The target was the bacterial large ribosomal subunit protein uL18.

Target sequence: MAFNKNLRRSRIKRSVRKKISGTDARPRLSVFKSNTGIYAQLIDDLKGHTLAQASSKELGNKANINVSTSKEVGKKLAERAVAGGLTEVVFDRNGYLYHGNVKALAEGAREGGLKF

Starting binder sequence: SIEMAMRVLRRSLRNFEFDDEQEVREFVRHMYGDRFSEREIEYIISEMIEFFRELQAEREAAAQNQ

Predicted complex (target, then binder):
């Protein structure tokens, strides 16, 4: 039987995992998936700036969220970033496993010219 | 910092046009849930929901003027 979450000890909230932080020279590639969209951004965490972004919503109303659309989102993000003079990024999975749609997005971003 | 996170989140809400408040809530928690305390995340979510509502009102007003 699982213990009650009300037995919260500070230690269960203490993630010792390294947090990826983006800069303007090497921004953080952040991915978010919902039931209705996949979204990607290049973020300078130090200044709170988004340097480029793309999402499945741009691909058409009700675009399916799959490997193909995820790859296209990644490629579009990268093309925008490269046009703005960015090439190196730090990929942040945001807790997702590196497969499926997240992997596809990353591969599309590499095809579009980003290095990571 | 909370200030830098909210700056990023506001830009995201303008650019991505999330469908509803639940999606905004999920977005904030996914982006920053492991970077801030629960109290801090609740504050950020509250601010982003209010901002989302303002954006939706702006979009609605613009559509009526077409």
């Amino acid at each position: 039987m699982a213990f009650n979450k009300n037995l919260r000890r500070s230690r269960i909230k203490r993630s010792v995992r390294k947090k990826i932080s983006g800069t303007d020279a090497r921004p953080r590639l952040s991915v978010f998936k919902s039931n209705t969209g996949i979204y990607a951004q290049l973020i300078d965490d130090l200044k709170g700036h988004t340097l480029a972004q793309a999402s499945s919503k741009e691909l058409g109303n009700k675009a399916n969220i799959n490997v193909s659309t995820s790859k296209e989102v990644g490629k579009k993000l990268a093309e925008r970033a490269v046009a703005g003079g960015l090439t190196e990024v730090v990929f942040d999975r945001n807790g997702y496993l590196y497969h499926g749609n997240v992997k596809a997005l990353a591969e599309g971003a590499r095809e579009g010219g980003l290095k990571f | 910092s909370i200030e830098m996170a909210m700056r990023v989140l506001r830009r995201s809400l303008r650019n991505f046009e999330f469908d509803d408040e639940q999606e905004v809530r999920e977005f904030v928690r996914h982006m920053y849930g492991d970077r801030f305390s629960e109290r801090e995340i609740e504050y950020i979510i509250s601010e982003m929901i209010e901002f989302f509502r303002e954006l939706q009102a702006e979009r609605e007003a613009a559509a009526q003027n077409q």

Every structure and outcome here was predicted by computer, not measured in an assay.

The first variant carried the swaps F16Y and F27L, and computed binding went down. In the binder's first loop, Phe16 had rested against the target's Tyr39, Gln41, Gln53 and Ser55. Tyrosine kept only Tyr39, perhaps because its added hydroxyl fitted poorly. Leu27, in helix 2, still met target Phe32, but binder Asp19 and Glu23 lost polar contacts. The starting design remained the template, the best design so far and the base for the next swaps.

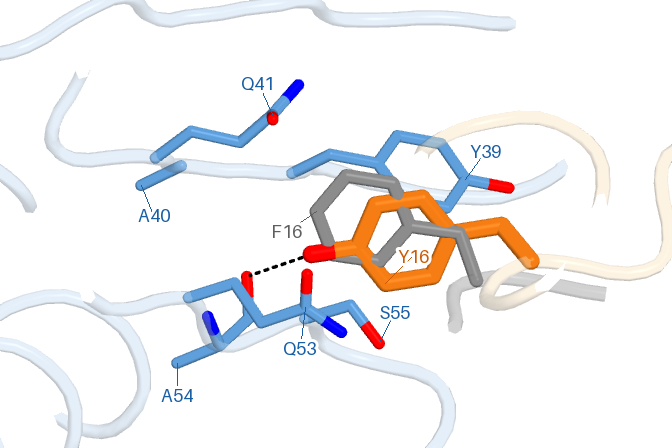
F16Y beside target Tyr39, Gln41, Gln53 and Ser55, with the old side chain gray, the new one orange and the target's residues blue. Each close-up shows one of several predicted models, with close polar atoms joined by dashes; a bond that most other predictions lack is treated as absent in the text.

With R11Q, N15Q, E42Q and I45L, computed binding went up. In helix 1, Arg11 had only grazed target Thr50, whereas Gln11 hydrogen-bonded to its side chain and to the backbone of Gly48 and Thr50. Gln15, longer than asparagine, moved its hydrogen bond from target Gln53 to Thr50 while still leaning on Gln53. The helix 3 swaps made no lasting target contact. No single swap could take the credit, and all four entered the template.

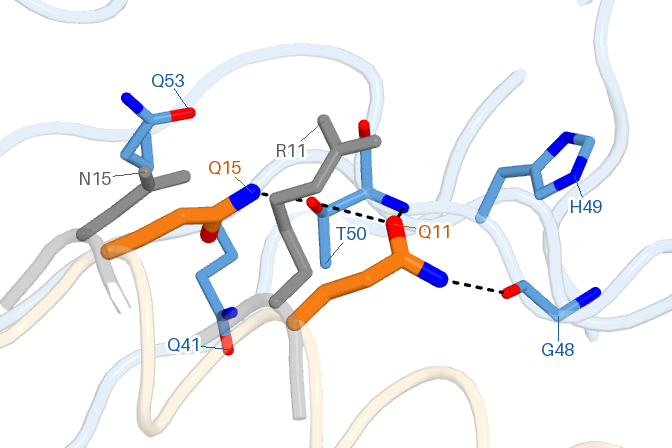
R11Q and N15Q with target Gly48, Thr50 and Gln53.

Combining F16N, D19E, E23N and E26D sent computed binding down sharply. The small, polar Asn16 retained only target Tyr39 from the patch that phenylalanine had covered. In the same loop, Glu19 kept aspartate's charge but lost its salt bridge to target Lys57 and hydrogen bond to Thr36, suggesting that length mattered. In helix 2, Asn23 gave up the hydrogen bonds to target Ser34, Thr36 and Tyr39, while Asp26 stayed against Phe32.

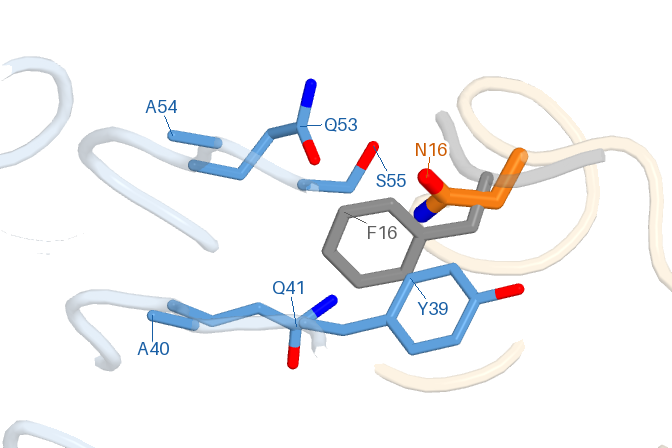
F16N among target Tyr39, Gln41, Gln53 and Ser55.

Next came R7G, Q15M, D19M and D34T, and computed binding fell. Glycine, which tends to loosen helices, removed Arg7's hydrogen bond from helix 1 to the backbone of target Lys47. The methionines lay against target Gln53 and Thr36 but could not replace the polar bonds of Gln15 and Asp19, including the salt bridge. Position 34, in the binder's second loop, had little contact to lose.

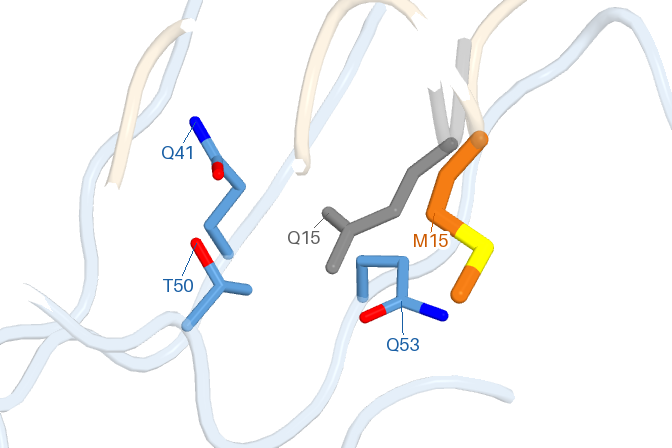
Q15M near target Gln41, Thr50 and Gln53.

The swaps R7A, Q11Y, F18L and E23F also lowered computed binding. Ala7, Tyr11 and Phe23 each lacked the hydrogen bonds of the residue they replaced. In the first loop, Phe18 had spanned the target's Phe32 and Tyr39, but leucine reached only Tyr39. Either the lost polar bonds or the reduced aromatic packing could have been responsible.

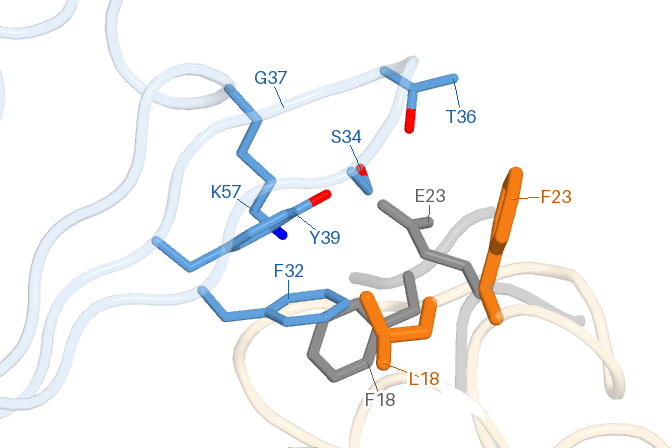
E23F and F18L with target Phe32, Ser34, Thr36 and Tyr39.

When S12H was paired with F27H, computed binding dropped steeply. Ser12, in helix 1, had hydrogen-bonded to target Gln41. The bulkier histidine pressed against Gln41, Ile43 and Thr50 and bonded to Thr50, while binder Gln15 lost its own bond there. His27 still touched target Phe32, though with a more polar ring. Crowding at position 12 or burial of a polar group at 27 may have outweighed the added contacts.

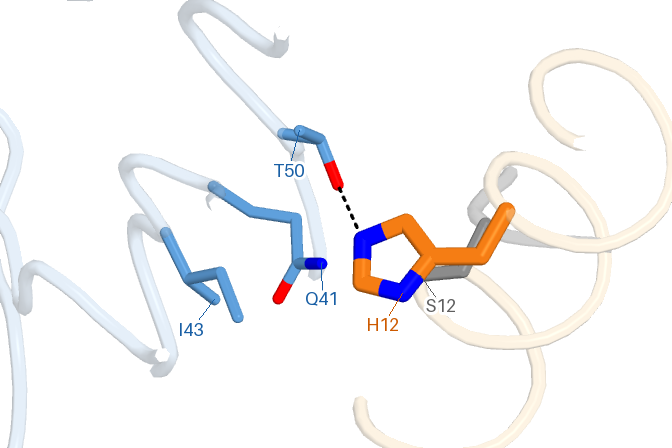
S12H beside target Gln41, Ile43 and Thr50.

For the variant with F27M and D34W, computed binding went down. Methionine stayed against target Phe32, although a flexible chain may suit that ring less well than another ring does. Trp34, for all its size, only brushed target Asp92 and Asn94. Elsewhere, binder Gln11 and Gln15 lost hydrogen bonds to target Thr50, and binder His30 lost its bond to the backbone of Val31.

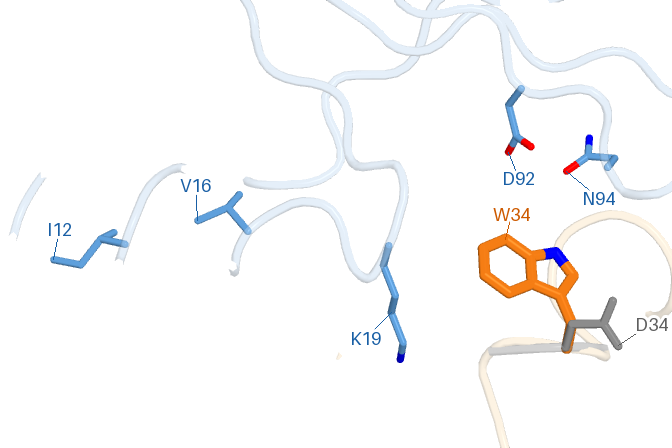
D34W near target Lys19, Asp92 and Asn94.

Introducing Q11R and E17K left computed binding about the same. The restored Arg11 gave up glutamine's hydrogen bonds to target Gly48 and Thr50, and binder Gln15 also let go of Thr50, so this network appeared dispensable. Loop position 17 only skimmed target Lys57, whichever charge it carried. The template was kept.

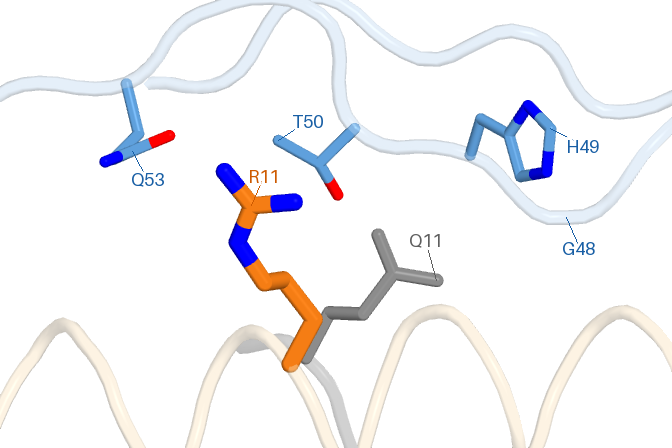
Q11R with target Gly48, His49, Thr50 and Gln53.

Q11R appeared again, now with Q42E, S46D and A62E, and computed binding held roughly steady. The same hydrogen bonds disappeared, and the new acidic residues in helix 3 found no stable partner on the target. This variant, which was not carried forward, undid two of the four swaps adopted earlier. That hinted that N15Q or I45L mattered more to their joint gain.

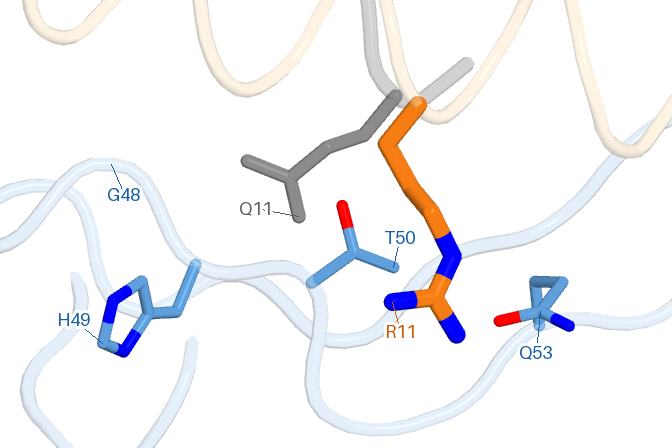
Q11R alongside target Thr50, with Gly48, His49 and Gln53 also drawn.

Together, Q15H, F18V, D19H and E38S brought computed binding down. His15 stayed against target Gln53 without bonding to Thr50. The short Val18 lost target Phe32 and scarcely reached Tyr39, while His19 touched Thr36 but lacked aspartate's hydrogen bond and salt bridge. Position 38, in helix 3, had no steady contact either way. Since losing the Thr50 bond had been tolerated, the loop swaps were the likelier causes.

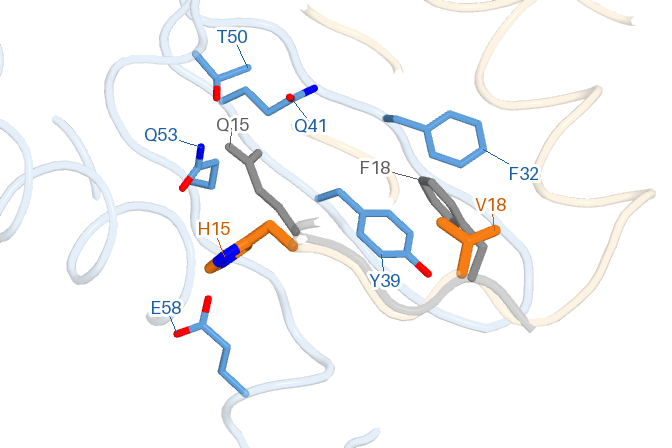
Q15H and F18V with target Phe32, Tyr39, Thr50 and Gln53.

A variant bearing E17Q, F18L, E23G and F27Y showed lower computed binding. Gln17 lost a faint contact with target Lys57, and Leu18 this time reached both Phe32 and Tyr39. Tyr27 kept target Phe32 and added a hydrogen bond to Gln41. Gly23, however, shed glutamate's hydrogen bonds and may have destabilized helix 2. The new bond evidently did not offset the other changes.

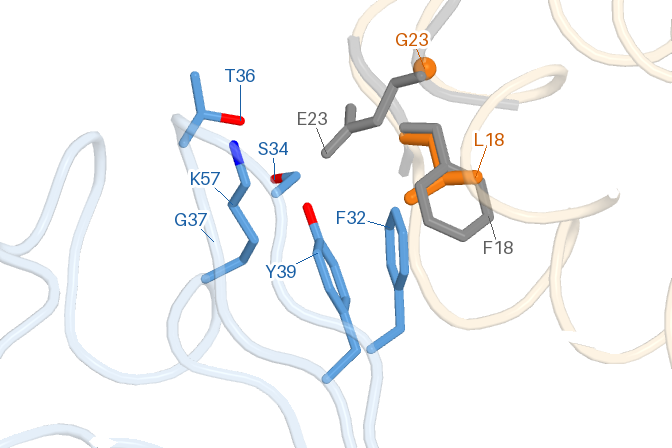
E23G and F18L near target Phe32, Ser34, Thr36 and Tyr39.

After the swaps M4Q, R7P, F18Y and E23D, computed binding plunged. The binder could not be placed reliably on the target, so its new contacts were unknown. In the template, Met4 and Arg7 had held helix 1 against the target's Leu46, Lys47 and Gly48. Proline lacks the backbone hydrogen a helix needs, making R7P a plausible cause, though the swaps at 18 and 23 also altered residues facing target Phe32 and Tyr39.

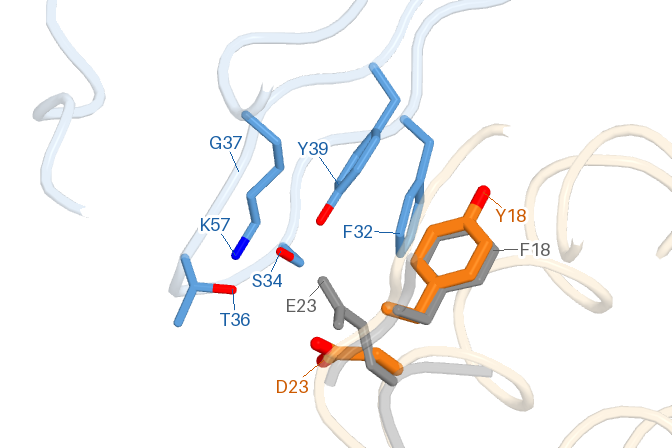
E23D and F18Y with target Phe32, Ser34, Thr36 and Tyr39.

The pair F16V and E26W drove computed binding far down. Valine kept target Tyr39 but lost Gln41, Gln53 and Ser55, just as tyrosine and asparagine had. Trp26 made less contact with target Phe32 than glutamate did. Although Phe16 was never swapped alone, the repeated pattern suggested that this patch favored a flat, wholly nonpolar ring.

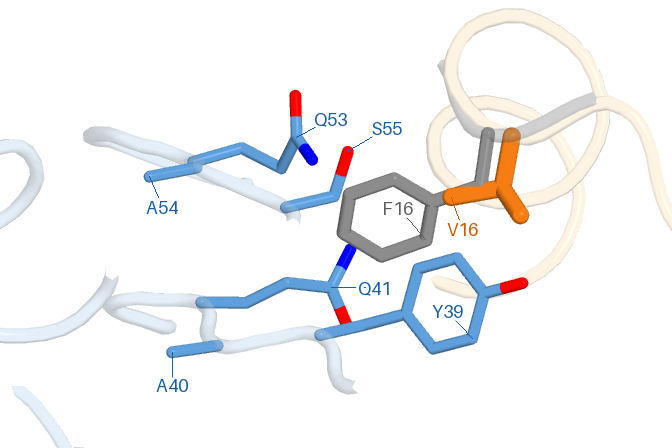
F16V beside target Tyr39, Gln41, Gln53 and Ser55.

With E23T and E26L in helix 2, computed binding was essentially unchanged, and the template stayed. Both new side chains lay against target Phe32, but Thr23 made none of glutamate's hydrogen bonds to Ser34, Thr36 and Tyr39. Either those bonds contributed little or leucine's nonpolar contact compensated. Earlier declines involving position 23 therefore could not simply be blamed on losing them.

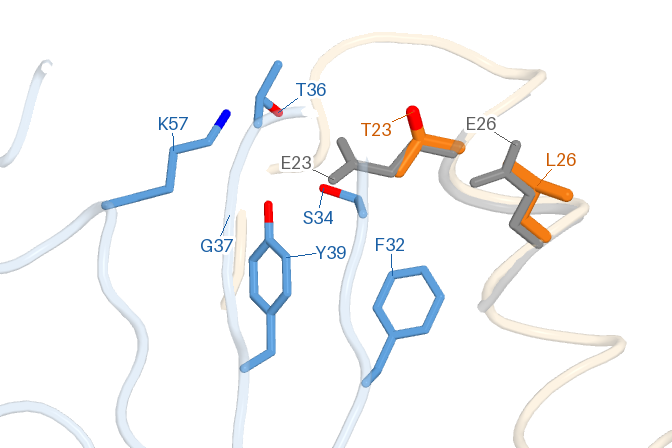
E23T and E26L near target Phe32, Ser34, Thr36 and Tyr39.

The next variant combined E3M with E17P, and computed binding rose. Position 3, in helix 1, had no stable target contact before or after. Pro17 settled against target Lys57, which glutamate had only skimmed. Proline also restricts the backbone and may have steadied the loop carrying Phe16, Phe18 and Asp19, though its effect was not isolated. Both swaps joined the template.

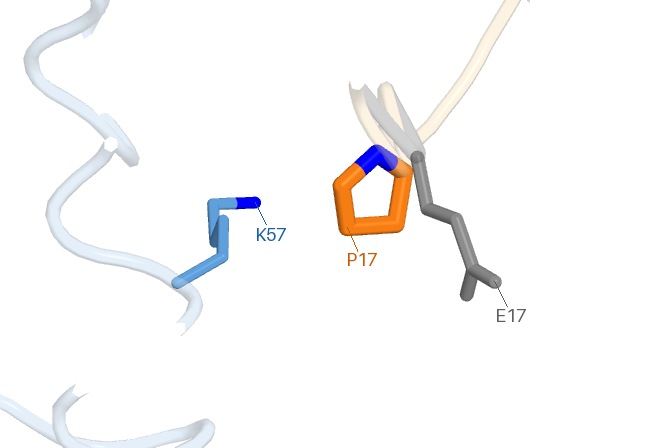
E17P next to target Lys57.

On this template, D19S and E26P took computed binding down. Ser19 lost both the hydrogen bond to target Thr36 and the salt bridge to Lys57. Pro26 hardly reached target Phe32 and may have distorted helix 2, since nearby Glu23 also lost contacts with target Ser34 and Tyr39.

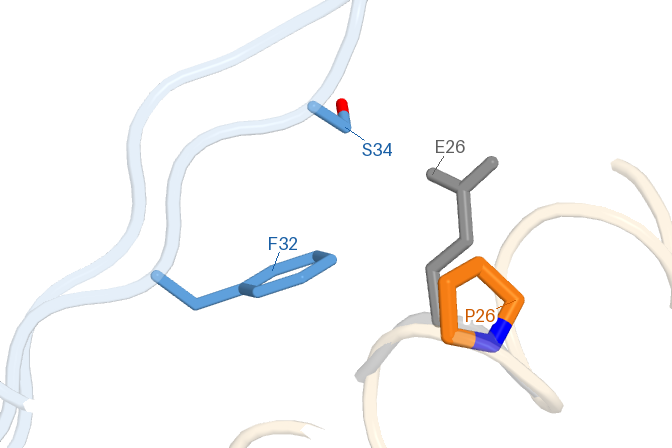
E26P with target Phe32 and Ser34.

Making Q11S and H30Q together caused a large fall in computed binding. Ser11 lost the hydrogen bonds to target Gly48 and Thr50. His30, in helix 2, had nestled among target Val31, Phe32, Asn94 and Tyr96, hydrogen-bonding to all but Phe32. Glutamine kept some packing but bonded only to the backbone of Asn94. Because Gln11 had been replaced before without cost, losing the histidine ring was the more likely explanation.

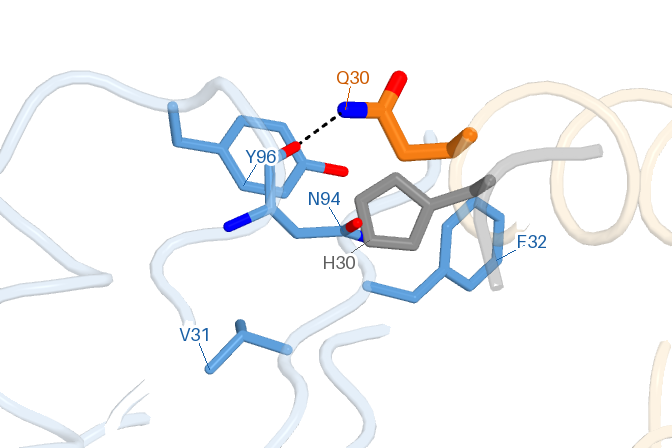
H30Q among target Val31, Phe32, Asn94 and Tyr96.

With R10Y and F36L, computed binding went up. Neither position 10 in helix 1 nor position 36 in the second loop made steady target contact, before or after. Binder Glu23 gained a salt bridge to target Lys57, possibly through a small shift in the fold, but the swapped residues' own contacts did not explain the gain. Both swaps were kept.

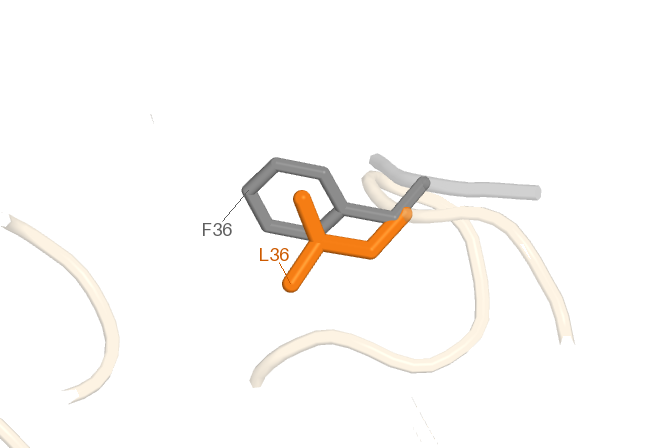
F36L, with no target residue close enough to be drawn.

That variant was the best overall, with computed binding far above the start. It carried E3M, R10Y, R11Q, N15Q, E17P, F36L, E42Q and I45L.

Final binder sequence: SIMMAMRVLYQSLRQFPFDDEQEVREFVRHMYGDRLSEREIQYILSEMIEFFRELQAEREAAAQNQ

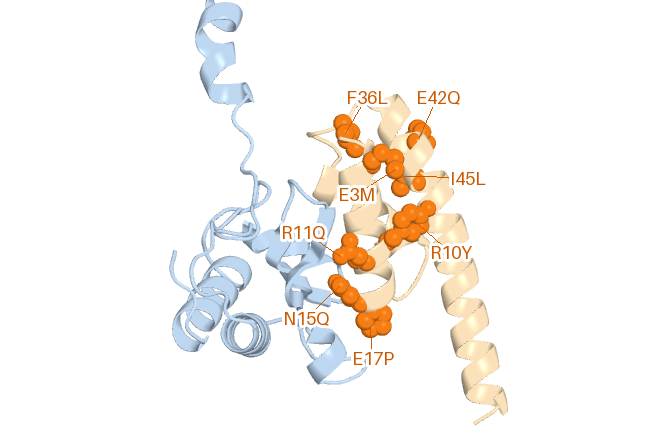
The whole final complex, with the target pale blue, the binder pale orange and side chains that differ from the start as orange spheres.

Since swaps always came in groups, the preferences at single positions remained inferences. The predictions favored an aromatic center: binder Phe16 across target Tyr39, Gln41, Gln53 and Ser55, Phe18 against Phe32 and Tyr39, and Phe27 against Phe32. Around it, they favored precisely placed polar side chains: Asp19 for target Thr36 and Lys57, His30 for target Val31 and Asn94, a small Ser12 for target Gln41, and Arg7 for the backbone of target Lys47.

Proline at loop position 17 and glutamine at 15 accompanied gains in predicted binding, as did several swaps away from the interface. Binder positions 11, 23 and 26 tolerated some alternatives, even at the cost of hydrogen bonds. The predictions disfavored variants that replaced the central phenylalanines, Asp19 or His30, enlarged Ser12, or put glycine or proline inside the helices facing the target.